Side-chain recognition between a minibinder and a bacterial DNA alkylation repair enzyme

The target is a bacterial DNA alkylation repair enzyme, or possibly one domain of it.

Target sequence: MTEEFIQRLDALKADPSEYVRKSVGNALRDISKKFPDFIRKEVETWSLDSKEIKQVYHLASKLIKD

Its binding site is mostly helical and mixes hydrophobic and charged side chains. The binder, a 93-residue miniprotein, meets it chiefly through its third and sixth helices.

Starting binder sequence: SVTPDEILEELKSKPRLGKLFEEAGDRVIFDLLAIGIRSGDKFKDKFDEYESEESHEDFKEFLEKLAEENAEELIEFLSEFLEDVLEVLEEAN

The two are predicted to dock like this:
């Protein structure tokens, strides 16, 4: 199920491991090179309540305009 | 022993995954593998117990150790996860 991958990313964006969070952010950033609107729509649903999630958001959205 | 590069080559040999490797590159694939293991059920406990968490090289070492015990099962698990990722990307197109 394709929704399962998105749910996994959503669950891991606040993971206590910095390595895991960086892996999530970097993967989303690299996917956004080909699919920027898909990644933009996903990360825009996130609540940026913590430093950890903000880190992942920053990495994931680094190449997305606007 | 099975190396991280040999794991990647086995994954690349699967017909559907070759496209993903072409588009994403090896480093992104390793990031996806970490996500798959951490978020899945089968090897998550072993990853939780692995105390070196800070680098890409530490993750590669973890993969080598895991493959020594369960190479065929590990490859199958990772292949299934990567196929799920590919489906998501195909839907986003």
């Amino acid at each position: 199920m394709t929704e399962e991958f998105i749910q996994r990313l959503d669950a891991l964006k606040a993971d206590p491991s910095e390595y895991v969070r960086k892996s999530v952010g970097n993967a989303l950033r690299d996917i956004s090179k080909k699919f920027p609107d898909f990644i933009r729509k996903e990360v825009e649903t996130w609540s940026l309540d913590s430093k950890e999630i903000k880190q992942v958001y920053h990495l994931a959205s680094k190449l997305i305009k606007d | 022993s099975v190396t991280p590069d040999e794991i990647l080559e086995e994954l690349k040999s699967k017909p559907r995954l070759g496209k993903l490797f072409e588009e994403a590159g090896d480093r992104v694939i390793f990031d996806l593998l970490a996500i798959g293991i951490r978020s899945g059920d089968k090897f998550k406990d072993k990853f939780d117990e692995y105390e070196s968490e800070e680098s890409h090289e530490d993750f590669k070492e973890f993969l080598e150790k895991l493959a020594e015990e369960n190479a065929e099962e590990l490859i199958e698990f990772l292949s299934e996860f990567l196929e799920d990722v590919l489906e998501v990307l195909e839907e986003a197109n």

The target's hydrophobic surface includes Phe5, Leu9, Leu12, Tyr19, Val20, Val24, Ile31, Phe35 and Phe38. Charged residues such as Glu4, Arg8, Asp15, Asp30 and Lys34 lie alongside. All structures and effects on binding described here are computed predictions, not measurements. Each design is made by mutating the best design so far, initially the starting binder.

1. E53P outperforms the starting binder in silico and is carried forward. In a binder loop, Glu53 only grazes the target's Tyr19, whereas proline rests against it. Proline rings pair well with aromatic faces and also stiffen loops, and either property could account for the gain.

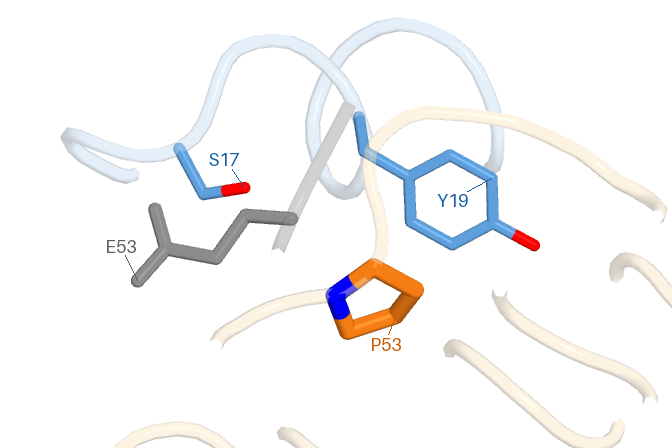
E53P beside target Ser17 and Tyr19, with the old side chain in gray, the new one in orange and target residues in blue. These views use one predicted model apiece and draw its polar contacts as dashes; only those that persist from model to model count as bonds in the text.

2. D31T underperforms the best design so far, so aspartate stays. Both side chains lie against the target's Ser23 from helix 3, and threonine removes a negative charge close to the target's Asp30. That might be expected to help, so the contacts leave the loss unexplained.

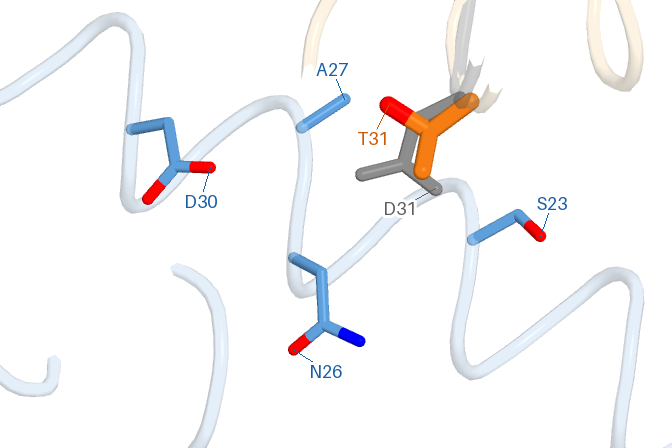
D31T with target Ser23, Asn26, Ala27 and Asp30.

3. With I35Y, the design underperforms by a wide margin and is set aside. Ile35 of binder helix 3 nestles among the target's Leu9, Leu12 and Val24, while the tyrosine variant cannot be placed reliably on the target. This aliphatic patch probably has no room for a large ring with a polar tip.

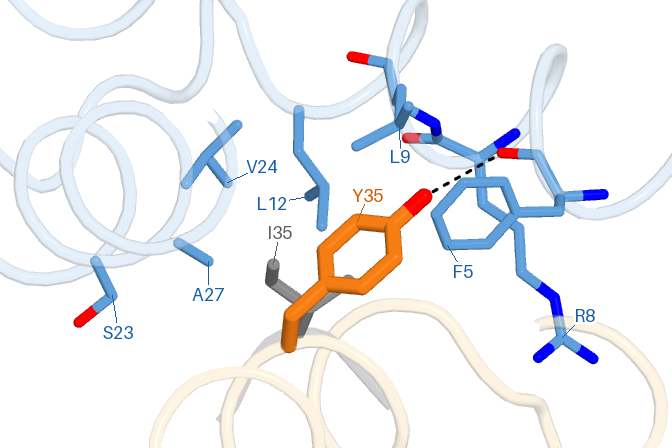
I35Y among target residues including Leu9, Leu12 and Val24.

4. V28H/L89V performs on a par with the best design so far and is not adopted. On helix 3, histidine keeps valine's contact with the target's Asp30 and adds a hydrogen bond to it. On helix 6, shortening Leu89 to valine nearly removes a contact with the target's Phe35. A gain and a loss may cancel, or both may matter little.

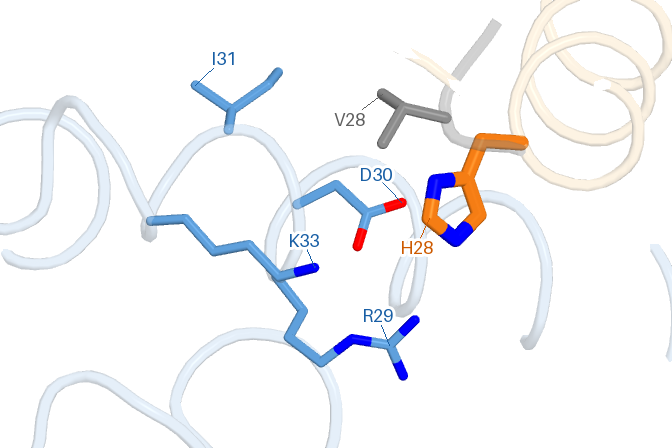
V28H with target Arg29, Asp30, Ile31 and Lys33.

5. S39T/F59Q/V88I underperforms severely in silico and is dropped. Beforehand, binder Ser39 hydrogen-bonds to target Arg8 and touches Leu12, binder Phe59 meets target Tyr19, and binder Val88 contacts target Thr2, Phe5 and Phe38. The variant yields no dependable complex. Crowding at position 39 or 88 and loss of the ring at 59 are all plausible causes, and they cannot be separated here.

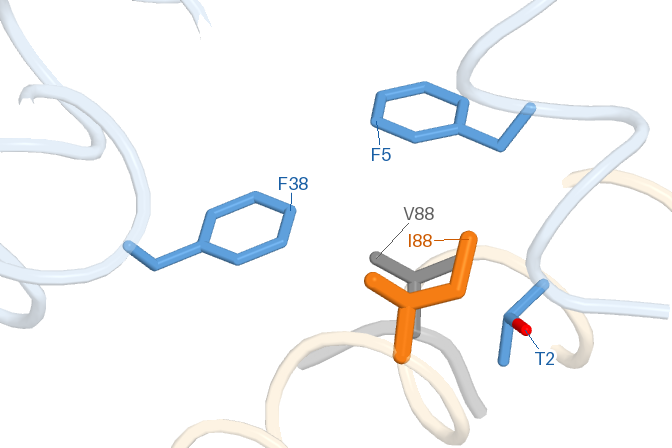
V88I with target Thr2, Phe5 and Phe38.

6. G40Y leaves predicted binding about the same, and glycine is retained. With either residue, this binder loop position only brushes the target's Arg8. Contacts appear elsewhere, including a hydrogen bond from binder Ser52 to target Ser17, but the added ring itself seems to find little surface to cover.

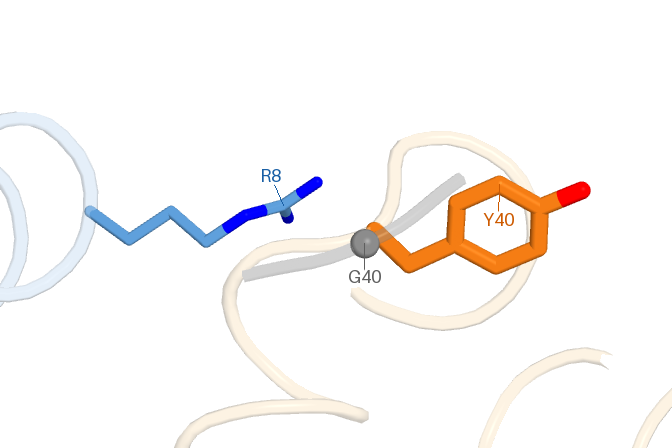
G40Y near target Arg8.

7. The F81R design outperforms its parent in silico and becomes the best design so far. Phe81 on binder helix 6 lies against the target's Phe5 and Arg8. Arginine gives up that packing and brings a like charge near Arg8, so the local contacts do not explain the gain. Changes elsewhere may compensate: although binder Ser39 loses its hydrogen bond to target Arg8, binder Asp84 forms a salt bridge with that residue. Binder Ser52 also hydrogen-bonds to target Ser17, and binder Arg38 settles against target Asp15.

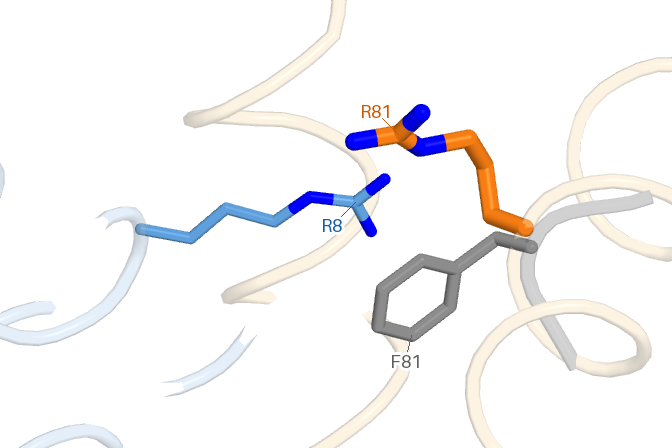
F81R near target Arg8, with the old binder laid onto the new pose.

8. A24F/V28S/R81F outperforms the best design so far, and all three mutations are kept. Ala24, in a binder loop, has no lasting contact, but phenylalanine reaches the target's Asp30 and Ile31. Binder Ser28 hydrogen-bonds to the same Asp30, which valine was only skimming, and the restored Phe81 again meets target Phe5. Among other shifts, binder Glu23 gains a salt bridge with target Lys34, while target Arg8 regains its bond to binder Ser39 and loses its bridge to binder Asp84. Better coverage around target Asp30 is a likely benefit, though no single mutation can take the credit.

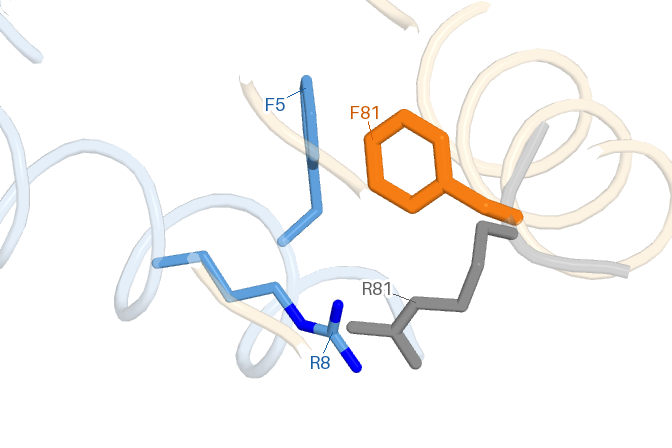
R81F with target Phe5 and Arg8, the old binder superimposed on the new pose.

9. F81Y/V88E outperforms its parent in silico, and the pair is carried forward. On binder helix 6, Tyr81 touches the target's Arg8 as well as Phe5. Binder Glu88 gives up valine's contacts with target Thr2 and Phe38, lies against target Glu4 and Phe5, and hydrogen-bonds to the backbone of target Phe5 and Ile6. Backbone amides at the start of a helix are good partners for a carboxylate, and such capping may outweigh the like charge of Glu4. The two mutations' contributions are not isolated.

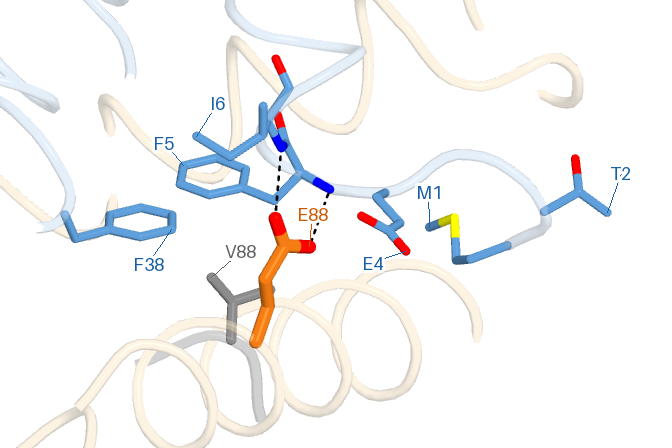
V88E with target residues including Thr2, Glu4, Phe5, Ile6 and Phe38.

10. D31P/F59I/E80W underperforms heavily and is discarded. Binder Pro31 keeps aspartate's contact with target Ser23 and adds Ala27, and binder Ile59 still meets target Tyr19. Binder Trp80 just reaches target Arg8, where glutamate had no stable partner, and binder Ser39 loses touch with target Leu12. These modest changes hardly explain so large a drop. Proline may strain helix 3, or the ring at position 59 may be missed.

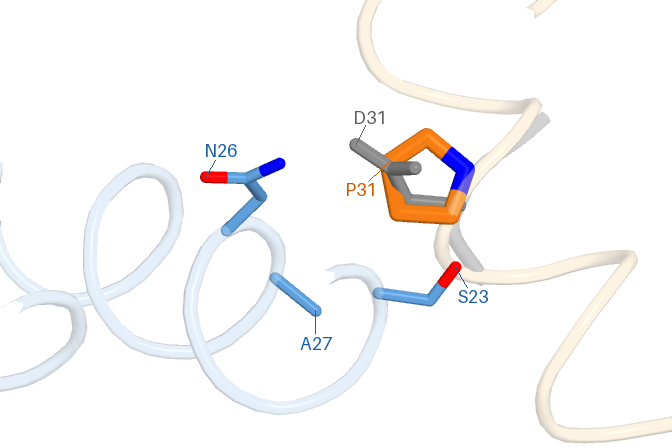
D31P with target Ser23, Asn26 and Ala27.

11. F59W underperforms the best design so far, and phenylalanine remains. Either ring reaches from binder helix 5 to the target's Tyr19, and the variant even adds a hydrogen bond between binder Asp31 and target Ser23. The contacts show no clear cause, though the larger indole may fit less comfortably.

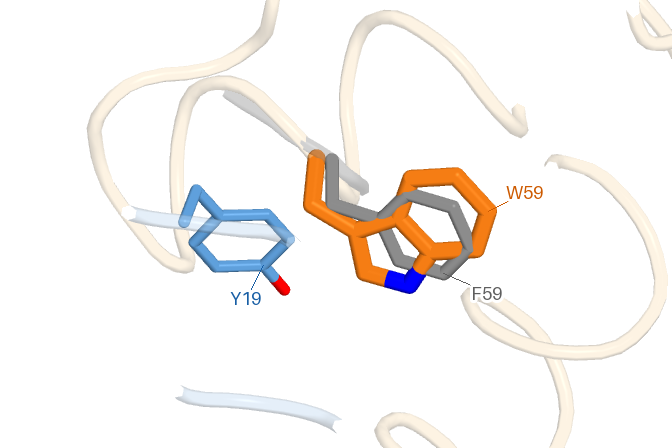
F59W beside target Tyr19.

12. With S39D/N93V, the design underperforms greatly in silico, and neither mutation is kept. On helix 3, aspartate still touches the target's Arg8 and Leu12, but it loses serine's hydrogen bond to Arg8 and forms no salt bridge in return. At the binder's terminus, valine contacts target Phe35 as asparagine does. Position 39 is thus the likelier source of the loss, perhaps because an unpaired carboxylate is costly beside a leucine.

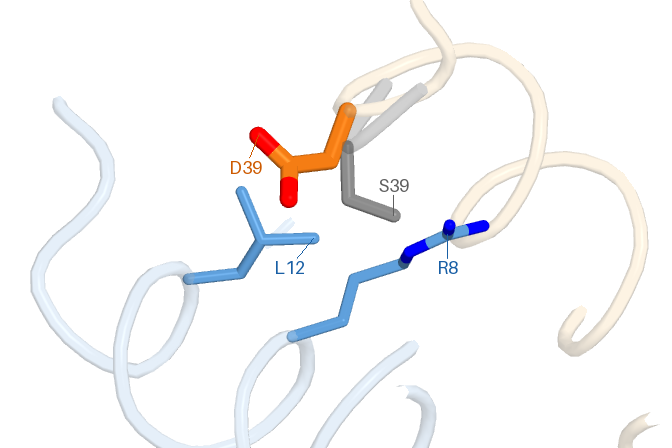
S39D with target Arg8 and Leu12.

13. R38I/F59S underperforms by a large margin and is set aside. Arg38 of binder helix 3 lies along the target's Leu12 and Val20 and forms a salt bridge with its Asp15, while binder Phe59 covers target Tyr19. The variant's placement is too uncertain for its contacts to be read. Isoleucine cannot supply the charge, nor serine the aromatic surface, so either loss could contribute.

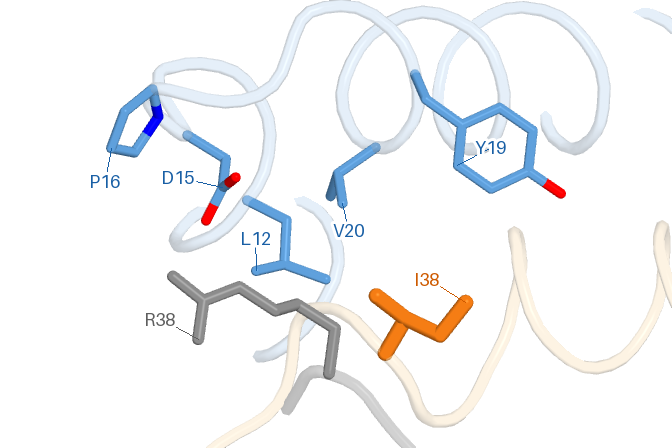
R38I with target Leu12, Asp15, Pro16, Tyr19 and Val20, the variant laid onto the earlier design's pose.

14. F47I underperforms in silico, leaving the best design so far unchanged. Phe47 of binder helix 4 makes only glancing contact with the target's Val20, and isoleucine makes none that persists. So light a contact is a thin explanation, and the ring may also support the binder's own fold.

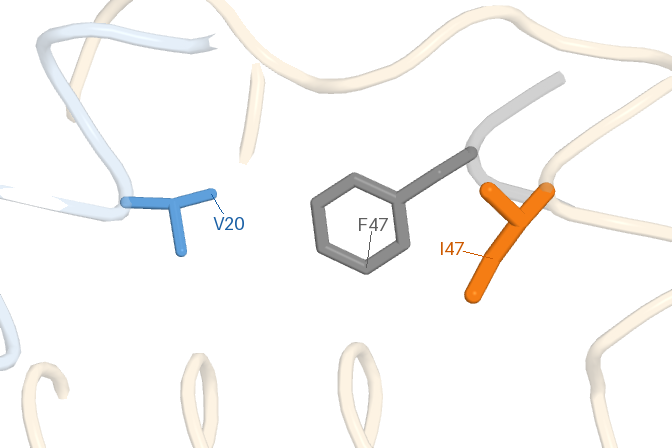
F47I near target Val20.

15. The F24H/G40D design underperforms its parent and is not retained. Histidine loses phenylalanine's contacts with the target's Asp30 and Ile31, while binder Asp40, like glycine, scarcely reaches target Arg8. Binder Leu89 also parts from target Phe35 and Phe38, although binder Asp31 gains hydrogen bonds to target Ser23 and Asn26. The lost hydrophobic packing probably outweighs the new polar contacts.

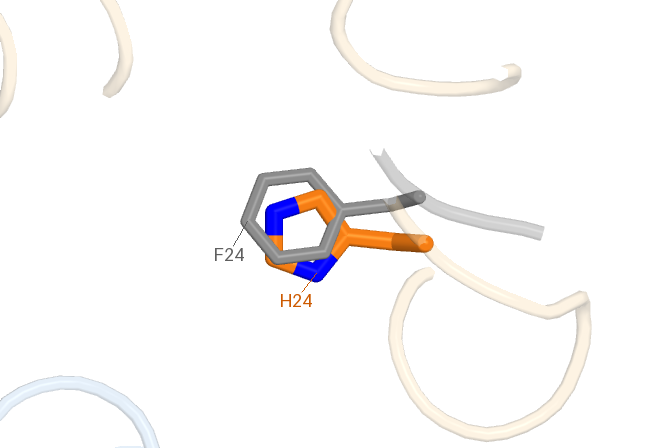
F24H with the old binder laid onto the new pose and no target residue close enough to draw.

16. E23K/D84Y underperforms in silico and is dropped. On binder helix 2, lysine replaces a salt bridge to the target's Lys34 with a pairing of like charges. On helix 6, Tyr84 contacts target Phe5 and Arg8 and hydrogen-bonds to the Phe5 backbone, where aspartate had no lasting contact. However, binder Leu32 and Tyr81 lose their respective contacts with those two residues. Repulsion, competition for the same surface, or both may be responsible.

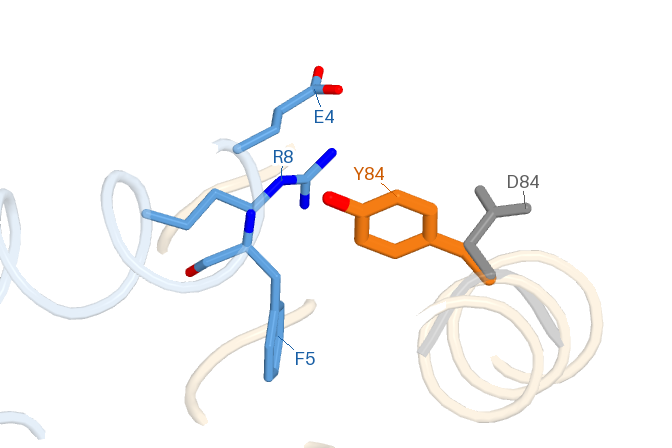
D84Y with target Glu4, Phe5 and Arg8, the old binder superimposed on the new pose.

The best design overall is design 9, which far outperforms the starting binder in silico and differs from it by A24F/V28S/E53P/F81Y/V88E. Its interface is predicted with confidence.

Final binder sequence: SVTPDEILEELKSKPRLGKLFEEFGDRSIFDLLAIGIRSGDKFKDKFDEYESPESHEDFKEFLEKLAEENAEELIEFLSEYLEDVLEELEEAN

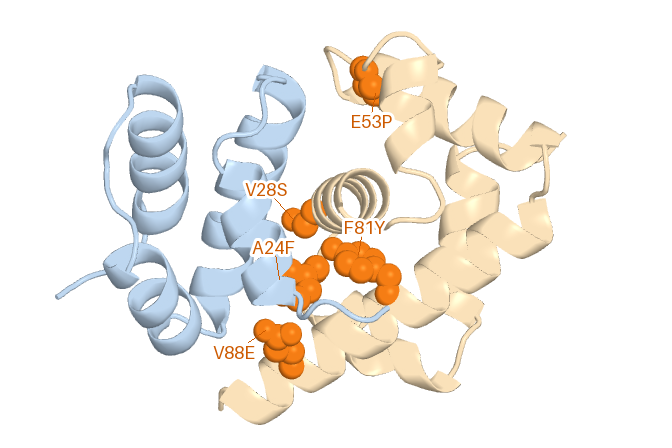
The final complex, with the target in pale blue, the binder in pale orange and side chains that differ from the start as orange spheres.

The predictions favor a binder whose helix 3 carries the center of the interface. It places aliphatic Ile35 among target Leu9, Leu12 and Val24, long, cationic Arg38 against target Asp15, and small, neutral Ser39 within hydrogen-bonding reach of target Arg8. Binder Pro53 and Phe59 supply rings for target Tyr19. On helix 6, binder Val85, Leu89 and Ala92 cover the target's Phe5, Phe35 and Phe38, while position 81 accepts either an aromatic ring or arginine.

At the edges, where the evidence comes from combined mutations, the favored binder has hydrophobic Phe24 against target Ile31, Ser28 donating a hydrogen bond to target Asp30, Glu23 paired with target Lys34, and Glu88 capping the target backbone at Phe5 and Ile6.

The predictions disfavor tyrosine at binder position 35, threonine at 31, isoleucine at 47 and tryptophan at 59. They also disfavor combinations that replace binder Phe24, Arg38, Ser39 or Phe59, put proline at 31, or reverse the charge at 23. Extra bulk at position 40 brings no predicted benefit.